An arginine on a helix of the target, cytochrome c from Thauera, meets the starting nanobody in two ways: it pairs with an acidic side chain and hydrogen-bonds to the backbone of the CDR3 loop.

Target sequence: MSAAIGSLCLSASAFAQVDAEEVFKENDCHKCHHATKAKKGPSLEKIAARFKTENLGTDEAIKHMTSGGKVKLTDGTEEDHKIIDSKDPQVLNAVAKWMLDR

Starting nanobody: EVQLVESGGGVVQPGGSLRLSCAASGFTLSTMGLYWYRQAAGIERELIASIGPDGNTNYVDSVKGRFTISRDNSENTMYLQMNSLRAEDTGLYYCAAEEIDRERLFNGSSQTYWGQGTLVTVSS

Predicted complex (target, then binder):
């Protein structure tokens, strides 16, 4: 009986947290960035490795996912880079952390 | 002629060690991000280790503590020291190099240099 109150509190806390993978998918980022293999863009493992070798963190990742501009795809063609259409720092930090935690 | 050439692969017993080399000719590695990839039979090529121009390294969990990536810019060569080898480490090992540009960290690279691969077989 009492366990239900504790579960609801934990559920409410989880509800307040950002689902970074879902935001990543809702913004179509997964169509170019697979977790482990290159597609039109580099894998998330490759991105995380680049950031670690350059000693860069979530602030720089946020800049990359909120700026636009031309990008070269793995096949050499150019497109405008998609951006995450959110200005909420909690959402942006959660996605950046999730992308780099590899 | 621009080339990356891996060497040092071979057959080794579980628990053994191998040292792979990746030598560049026709271009200089010192300003590049360097990578080792591994491809087991029937599986996609996977990134396992990386080292930046300033020596910062990264490893996937399955090789942490067993493999060490290093670079020797005076020899224009990078290395992978593989210790405590396991059967699941068997595969083709490729080196790769790319220019590092902080403004292109999410972008695809139109220029990544790849080696031909060296075979590592871990069997008893």
């Amino acid at each position: 009986m009492s366990a239900a109150i504790g579960s609801l509190c934990l559920s409410a806390s989880a509800f307040a947290q950002v689902d970074a993978e879902e935001v990543f998918k809702e913004n179509d980022c997964h169509k170019c960035h697979h977790a482990t293999k290159a597609k039109k863009g580099p894998s998330l493992e490759k991105i995380a490795a680049r950031f670690k070798t350059e000693n860069l963190g979530t602030d720089e990742a946020i800049k990359h996912m909120t700026s636009g501009g031309k990008v070269k795809l793995t096949d050499g063609t150019e497109e405008d880079h998609k951006i995450i259409d959110s200005k909420d720092p909690q959402v942006l930090n959660a996605v950046a952390k999730w992308m780099l935690d590899r | 002629e621009v080339q990356l050439v891996e060497s040092g692969g071979g057959v080794v017993q579980p628990g053994g060690s191998l040292r792979l080399s990746c030598a560049a000719s026709g271009f200089t590695l010192s300003t590049m991000g360097l990578y080792w990839y591994r491809q087991a039979a029937g599986i996609e090529r996977e990134l396992i280790a990386s080292i930046g121009p300033d020596g910062n390294t990264n490893y996937v969990d399955s090789v942490k503590g067993r493999f060490t990536i290093s670079r020797d810019n005076s020899e224009n060569t990078m290395y992978l020291q593989m210790n405590s080898l396991r059967a699941e480490d068997t595969g083709l090992y490729y080196c790769a190099a790319e220019e590092i540009d902080r403004e292109r960290l999410f972008n695809g690279s139109s220029q990544t240099y790849w080696g031909q691969g060296t075979l590592v077989t871990v069997s008893s």

That arginine is the target's Arg50. Residues are numbered sequentially along each chain, without an antibody numbering scheme. Every mutation is in the binder, and each variant is compared with the parent, the best design so far. All structures and binding effects here are computed predictions, and none comes from an experiment.

## Aspartate at 98

Problem: Is there any binding penalty from aspartate in place of Glu98?

Solution: Yes, a penalty is predicted. From CDR3, Glu98 forms salt bridges with the target's Lys46 and Arg50, whereas the variant cannot be placed reliably on the target. Aspartate keeps the charge but is one carbon shorter, which suggests that reach matters here.

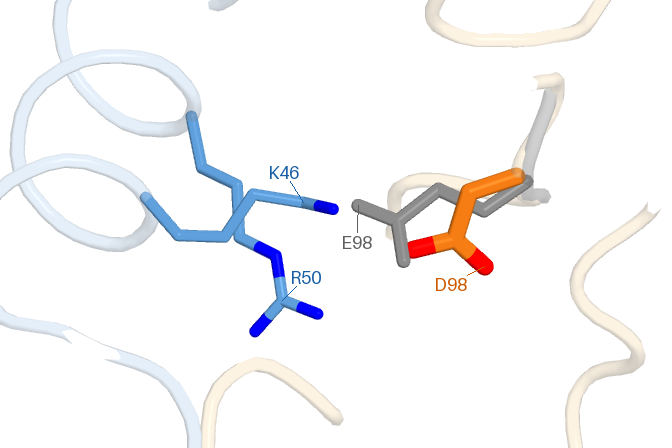
Aspartate (orange) in place of Glu98 (gray), with target Lys46 and Arg50 in blue and the variant overlaid on the parent's pose. Here and below, any dashes link polar atoms that lie close in one sampled model; the text goes by what most predictions agree on, which may be fewer bonds.

## Glutamine at 52

Problem: Consider glutamine in place of Gly52. Does it raise, lower or preserve binding?

Solution: It lowers predicted binding. Gly52, in CDR2, only grazes the target's Thr53, and glutamine yields no trustworthy model of the complex. There may be too little room for a long side chain, though the contacts do not establish this.

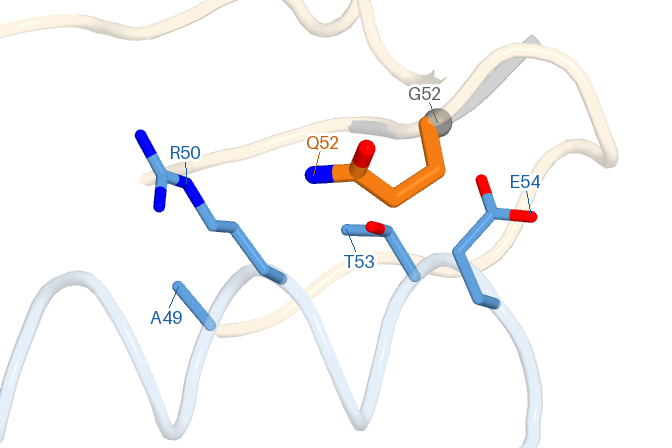
Glutamine in place of Gly52, overlaid on the parent's pose near target Ala49, Arg50, Thr53 and Glu54.

## Asparagine at 105

Problem: What happens to binding if we go with asparagine in place of Leu105?

Solution: Binding is predicted to weaken. This CDR3 leucine rests against the target's Phe51 and His64, while its backbone hydrogen-bonds to target Arg50 and His64. With asparagine, the binding arrangement is uncertain. A polar amide is probably a poor substitute for hydrocarbon against those rings.

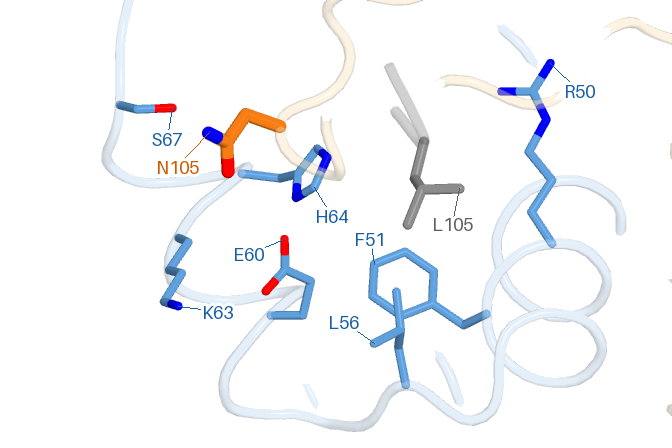
Asparagine in place of Leu105, overlaid on the parent's pose among target residues including Arg50, Phe51 and His64.

## Tyrosine at 100

Problem: Would you expect tyrosine in place of Ile100 to destabilise the complex?

Solution: No, the complex is predicted to be more stable, and this variant becomes the parent. Ile100, in CDR3, lies against the target's Glu54. Tyrosine keeps that contact, adds a hydrogen bond to it and also packs on target Arg50. A flat ring with a polar tip seems well suited to these charged side chains.

Elsewhere, binder Arg45, Leu47 and Ser50 gain interactions with target Glu45, Ala49 and Thr53, respectively, while binder Tyr37, Glu44 and Asn56 lose ones with target Lys46, Lys37 and Thr53.

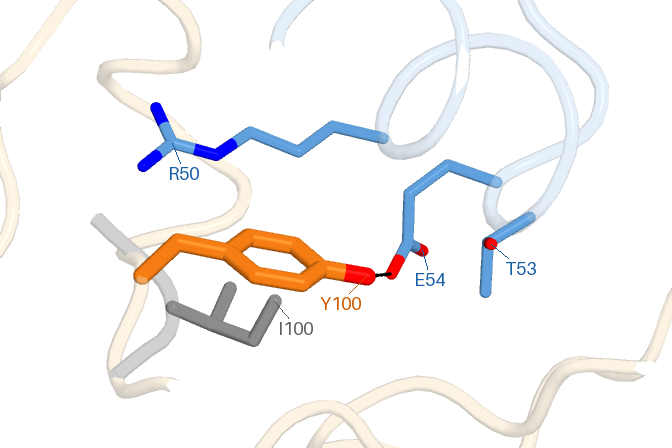
Tyrosine in place of Ile100 beside target Arg50, Thr53 and Glu54, with the earlier binder overlaid on the variant's pose.

## Tyrosine at 107

Problem: If tyrosine in place of Asn107 were adopted, would it be worth keeping?

Solution: No, predicted binding declines. Either residue at this CDR3 position touches the target's Val71 and hydrogen-bonds through its backbone to target Arg50. Tyrosine, however, gives up asparagine's packing and hydrogen bond with target Lys72, and binder Gly108 loses its backbone bond there too. The larger ring may unsettle the loop by more than a new contact between binder Phe106 and target Ala61 repays.

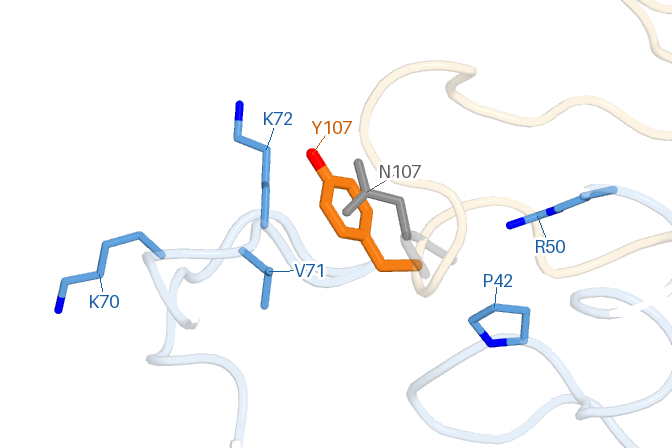
Tyrosine in place of Asn107, with target Pro42, Arg50, Lys70, Val71 and Lys72.

## Tryptophan at 108

Problem: Does tryptophan in place of Gly108 carry a binding penalty?

Solution: Yes, the predicted penalty is large. Gly108, in CDR3, hydrogen-bonds backbone to backbone with the target's Lys72, and the variant has no dependable bound position. Where the chains run so close, a bulky indole probably cannot fit.

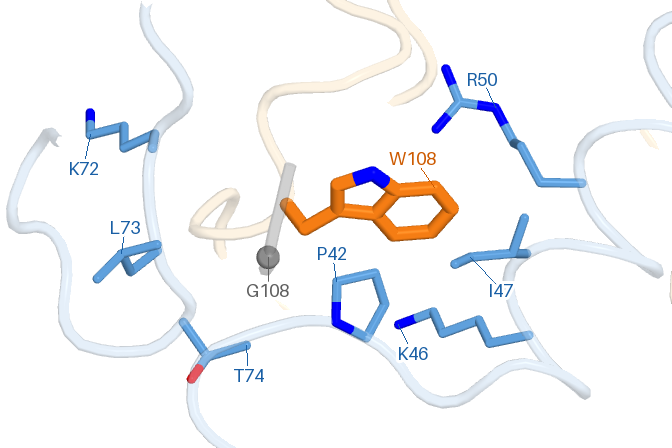
Tryptophan in place of Gly108, among target residues including Pro42, Lys46, Arg50 and Lys72.

## Tyrosine at 102

Problem: Take tyrosine in place of Arg102. Does binding rise, fall or hold?

Solution: Predicted binding falls sharply. Arg102, in CDR3, lies against the target's Glu54 and forms a salt bridge with it. The variant's placement is too uncertain to read contacts from, but a neutral ring cannot supply that charge pairing, a likely reason for the loss.

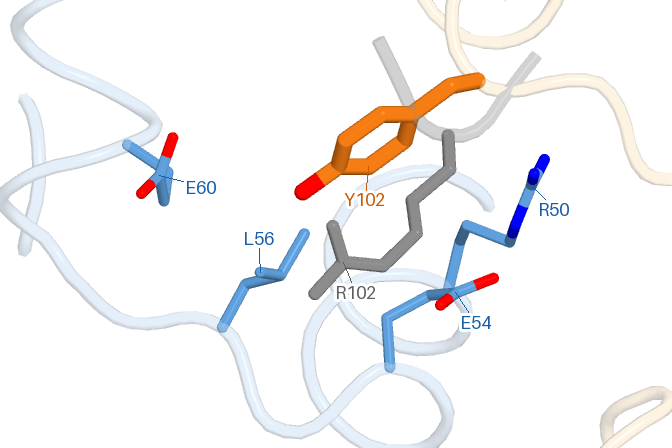
Tyrosine in place of Arg102, with target Arg50, Glu54, Leu56 and Glu60.

## Asparagine at 50

Problem: How does binding respond if we put asparagine in place of the binder's Ser50?

Solution: It is predicted to improve, and the mutation joins Tyr100 in the parent. At this CDR2 position, serine touches and hydrogen-bonds to the target's Thr53. Asparagine instead packs against target Ala49 and bonds to its backbone, plausibly because the amide reaches farther.

Binder Tyr35 and Leu47 now contact target Lys46 and Glu45, respectively, and binder Asn56 switches its hydrogen bond from target Glu54 to the Thr53 backbone. In exchange, Leu47 leaves target Ala49 and binder Arg45 loses its salt bridge.

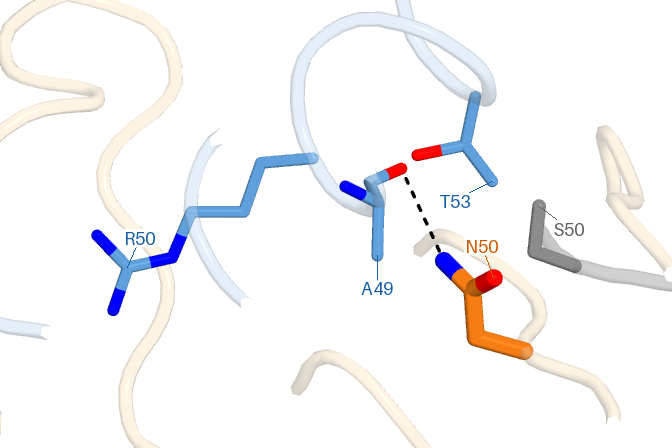
Asparagine in place of binder Ser50, with target Ala49, Arg50 and Thr53.

## Methionine at 58

Problem: Should we expect methionine in place of Asn58 to destabilise the complex?

Solution: No, computed stability stays about the same, and the parent stands. Methionine keeps this CDR2 position's contact with the target's Lys52 and extends to target Ala49, while binder Leu105 gains contact with target His64. Other changes may cancel those gains: binder Asn50 loses its hydrogen bond, binder Tyr100 loses packing on target Glu54, and binder Asp54 brings a like charge near that glutamate.

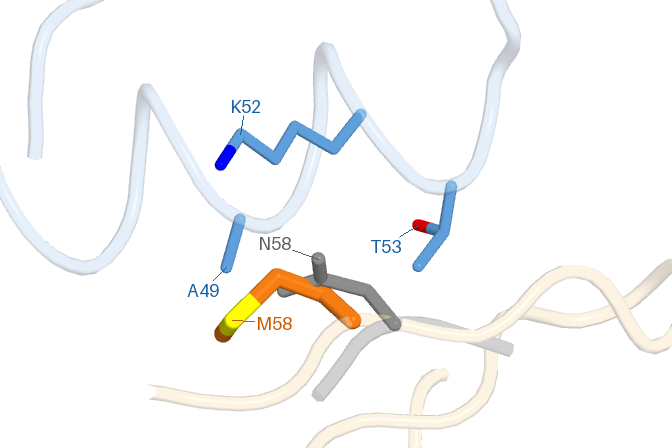
Methionine in place of Asn58, with target Ala49, Lys52 and Thr53.

## Aspartate at 105

Problem: Would aspartate in place of Leu105 be worth keeping for binding?

Solution: No, predicted binding declines steeply. In this parent, leucine packs against the target's Phe51 and Glu54. Aspartate retains only the backbone hydrogen bond to target Arg50, and the binder shifts. Its Glu44 meets target Lys37, but its Glu98 and Glu99 lose salt bridges to target Arg50 and Lys72, respectively. A carboxylate is probably unwelcome beside a nonpolar ring and another acid.

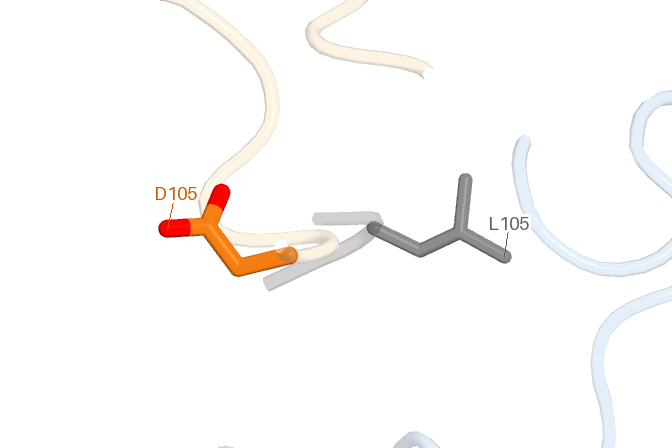
Aspartate in place of Leu105, with the parent overlaid on the variant's pose and no target residue near enough to draw.

## Aspartate at 109

Problem: Any binding penalty from aspartate in place of Ser109?

Solution: None is predicted, and no bonus either, so serine stays. This CDR3 residue only brushes the target's Thr74, and aspartate adds just a glancing contact with target Arg50, without a salt bridge. Elsewhere, gains and losses appear to balance: binder Phe106 adds packing on target Met65 and His81, for example, while binder Glu99 and Arg104 lose salt bridges.

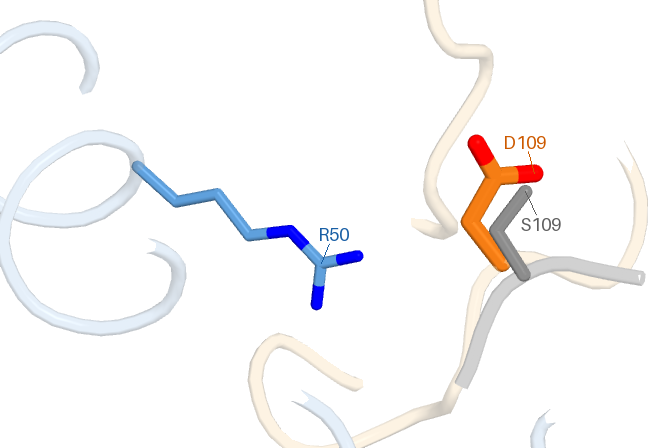
Aspartate in place of Ser109, beside target Arg50.

## Glycine at 57

Problem: Consider glycine in place of Thr57. Does it raise, lower or preserve binding?

Solution: It preserves predicted binding, and the parent is unchanged. Threonine and glycine alike only skim the target's Thr53, so this CDR2 side chain seems to contribute little to the interface.

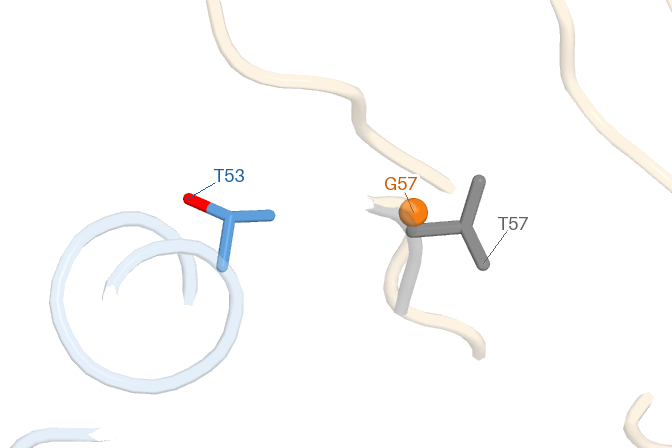
Glycine in place of Thr57, beside target Thr53.

## Proline at 108

Problem: What happens to binding with proline in place of Gly108?

Solution: Predicted binding improves, and proline is carried forward with Asn50 and Tyr100. Glycine's backbone hydrogen bond to the target's Lys72 disappears, and the proline ring settles against target Val71. Binder Glu103 and Leu105 gain backbone hydrogen bonds to target His64, and Leu105 also packs on target Arg50.

Binder Glu99 and Asn107 lose polar links to target Lys72, as binder Arg104 does to target Glu78. Proline restricts the backbone, so it may more than repay these losses by holding CDR3 in a shape that fits.

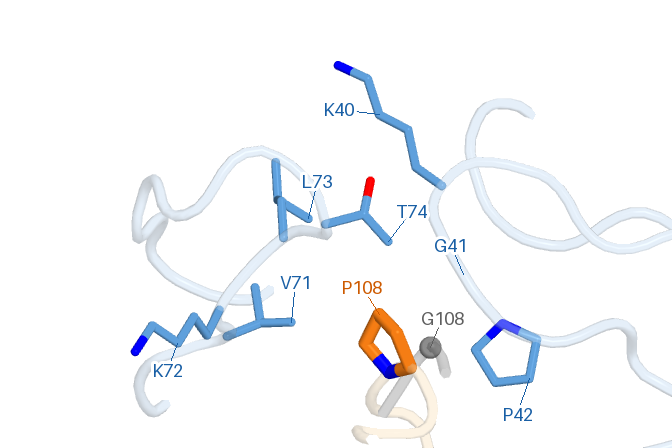
Proline in place of Gly108, among target residues including Pro42, Val71 and Lys72.

## Arginine at 105

Problem: Would you expect arginine in place of Leu105 to destabilise the complex?

Solution: Yes, severe destabilisation is predicted. Leucine now nestles against the target's Arg50, Phe51 and His64, whereas no convincing complex emerges with arginine. Its long, charged side chain probably suits this patch poorly and may repel target Arg50.

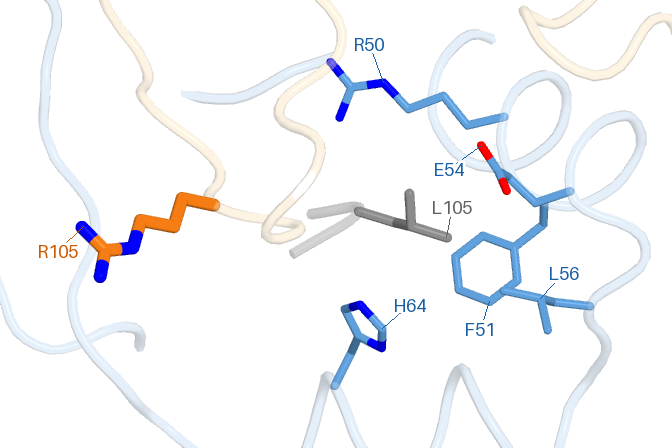
Arginine in place of Leu105, overlaid on the parent's pose with target Arg50, Phe51, Glu54, Leu56 and His64.

## Alanine at 105

Problem: If we adopt alanine in place of Leu105, is it worth keeping?

Solution: No, predicted binding drops greatly. Alanine keeps the backbone bond to the target's Arg50 and still touches target Phe51, but loses the packing on Arg50 and the contacts with target His64. Binder Glu98, Arg102 and Phe106 also lose some packing. Being nonpolar is apparently not enough without leucine's bulk to fill the space.

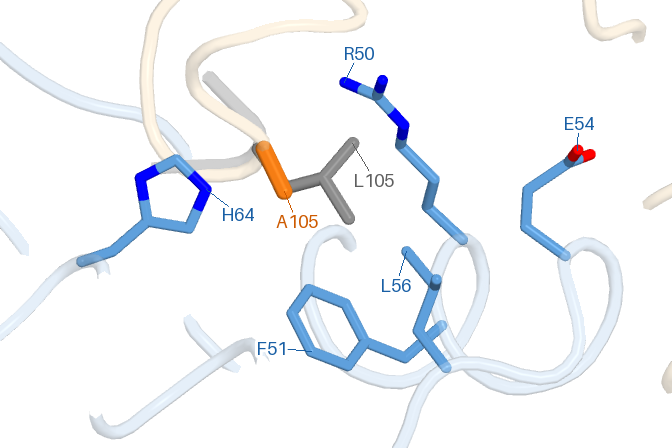
Alanine in place of Leu105, with target Arg50, Phe51, Glu54, Leu56 and His64.

## Histidine at 102

Problem: Is there a binding penalty for histidine in place of Arg102?

Solution: Yes, a heavy one is predicted. Histidine touches the target's Leu56 but forfeits arginine's packing and salt bridge with target Glu54. Despite some new contacts nearby, binder Glu98 loses its bridge to target Arg50, and binder Tyr100 its hydrogen bond to Glu54. Histidine is shorter and mostly neutral, so this result, like tyrosine's, points to a need for positive charge with reach.

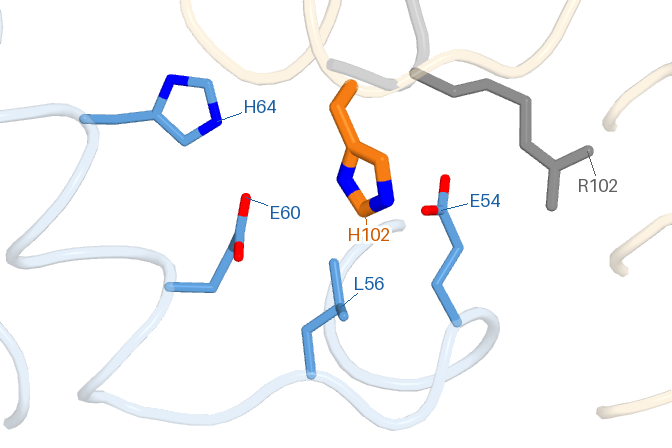
Histidine in place of Arg102, with target Glu54, Leu56, Glu60 and His64.

## Serine at 57

Problem: Take serine in place of Thr57. Is binding raised, lowered or preserved?

Solution: It is predicted to be preserved, and threonine remains. Serine removes a methyl group and leaves the faint contact with the target's Thr53 much as before. As with glycine, the position seems tolerant of trimming.

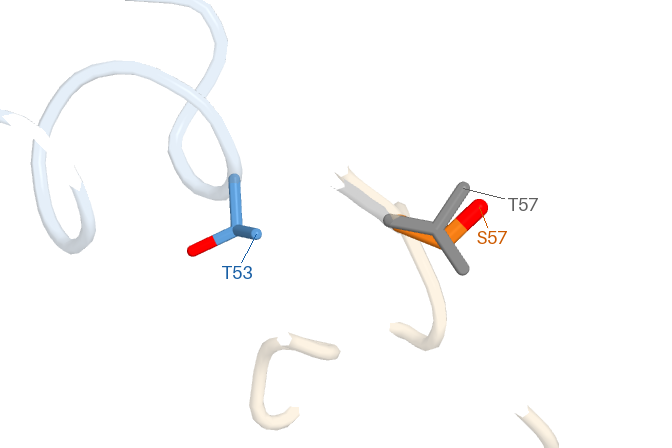
Serine in place of Thr57, beside target Thr53.

## Valine at 108

Problem: What becomes of binding if we go with valine in place of Pro108?

Solution: Computed binding gets weaker. Proline's contact with the target's Val71 gives way to contacts with target Gly41, Leu73 and Thr74, and binder Glu98 loses its salt bridge to target Lys46. Valine touches more residues, but without proline's ring it may hold the loop in a less favorable shape.

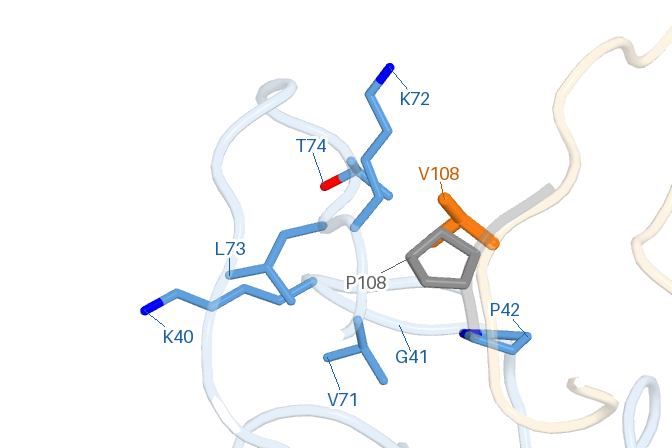
Valine in place of Pro108, among target residues including Gly41, Val71, Leu73 and Thr74.

## Leucine at 104

Problem: Would you expect leucine in place of Arg104 to destabilise the complex?

Solution: No, predicted stability is roughly unchanged, and the parent keeps arginine. This CDR3 residue makes only marginal contact with the target's Arg50, His64, Gly68 and Gly69, and leucine merely grazes the same Arg50 and His64. Unlike binder Arg102, it has no salt bridge in this parent, which may explain why its charge is dispensable.

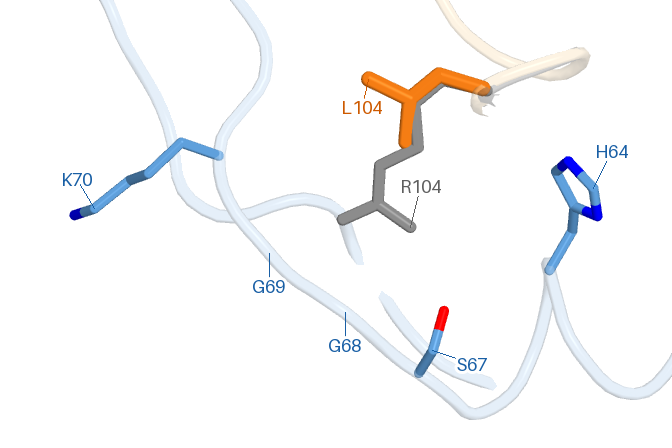
Leucine in place of Arg104, with target His64, Ser67, Gly68, Gly69 and Lys70.

## What the target wants

The best design carries asparagine in place of Ser50, tyrosine in place of Ile100 and proline in place of Gly108. It is predicted to bind far better than the start, and its interface is modelled with confidence.

Final nanobody: EVQLVESGGGVVQPGGSLRLSCAASGFTLSTMGLYWYRQAAGIERELIANIGPDGNTNYVDSVKGRFTISRDNSENTMYLQMNSLRAEDTGLYYCAAEEYDRERLFNPSSQTYWGQGTLVTVSS

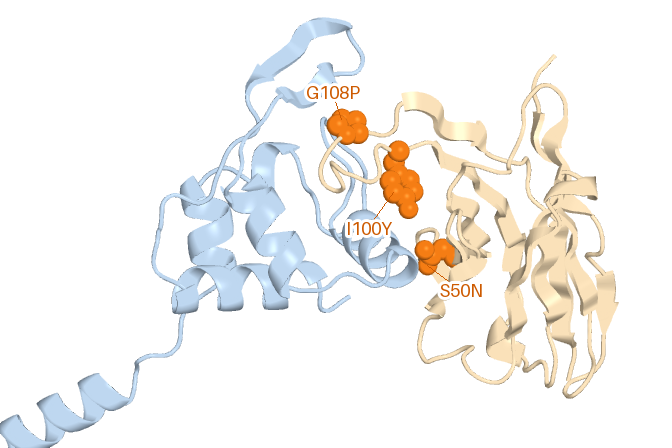
The whole final complex, with the target pale blue, the binder pale orange and the side chains that differ from the start as orange spheres.

The predictions favor an interface carried mainly by CDR3, with a hydrophobic core. Binder position 105 suits a sizeable nonpolar side chain such as leucine, set against the target's Phe51 and His64. Next to it, binder Phe106 contacts target Ile47, Phe51, Ala61, His64, Met65, His81 and Met99. It looks like an anchor, though no variant tests it.

Around that core, the predictions favor long side chains of complementary charge: binder Glu98 for target Lys46 and Arg50, and binder Arg102 for target Glu54. They also favor tyrosine at binder position 100 to span target Arg50 and Glu54, proline at 108 against target Val71, and asparagine at 50 to reach the backbone of target Ala49. Binder positions 57, 58, 104 and 109 are largely indifferent to the mutations tried.

The changes to avoid in the binder, on these predictions, are shortening the acid at 98, replacing the arginine at 102 with a neutral ring, and making 105 small, polar or charged. The same goes for glutamine at 52, valine at 108 and large aromatic side chains at 107 or 108.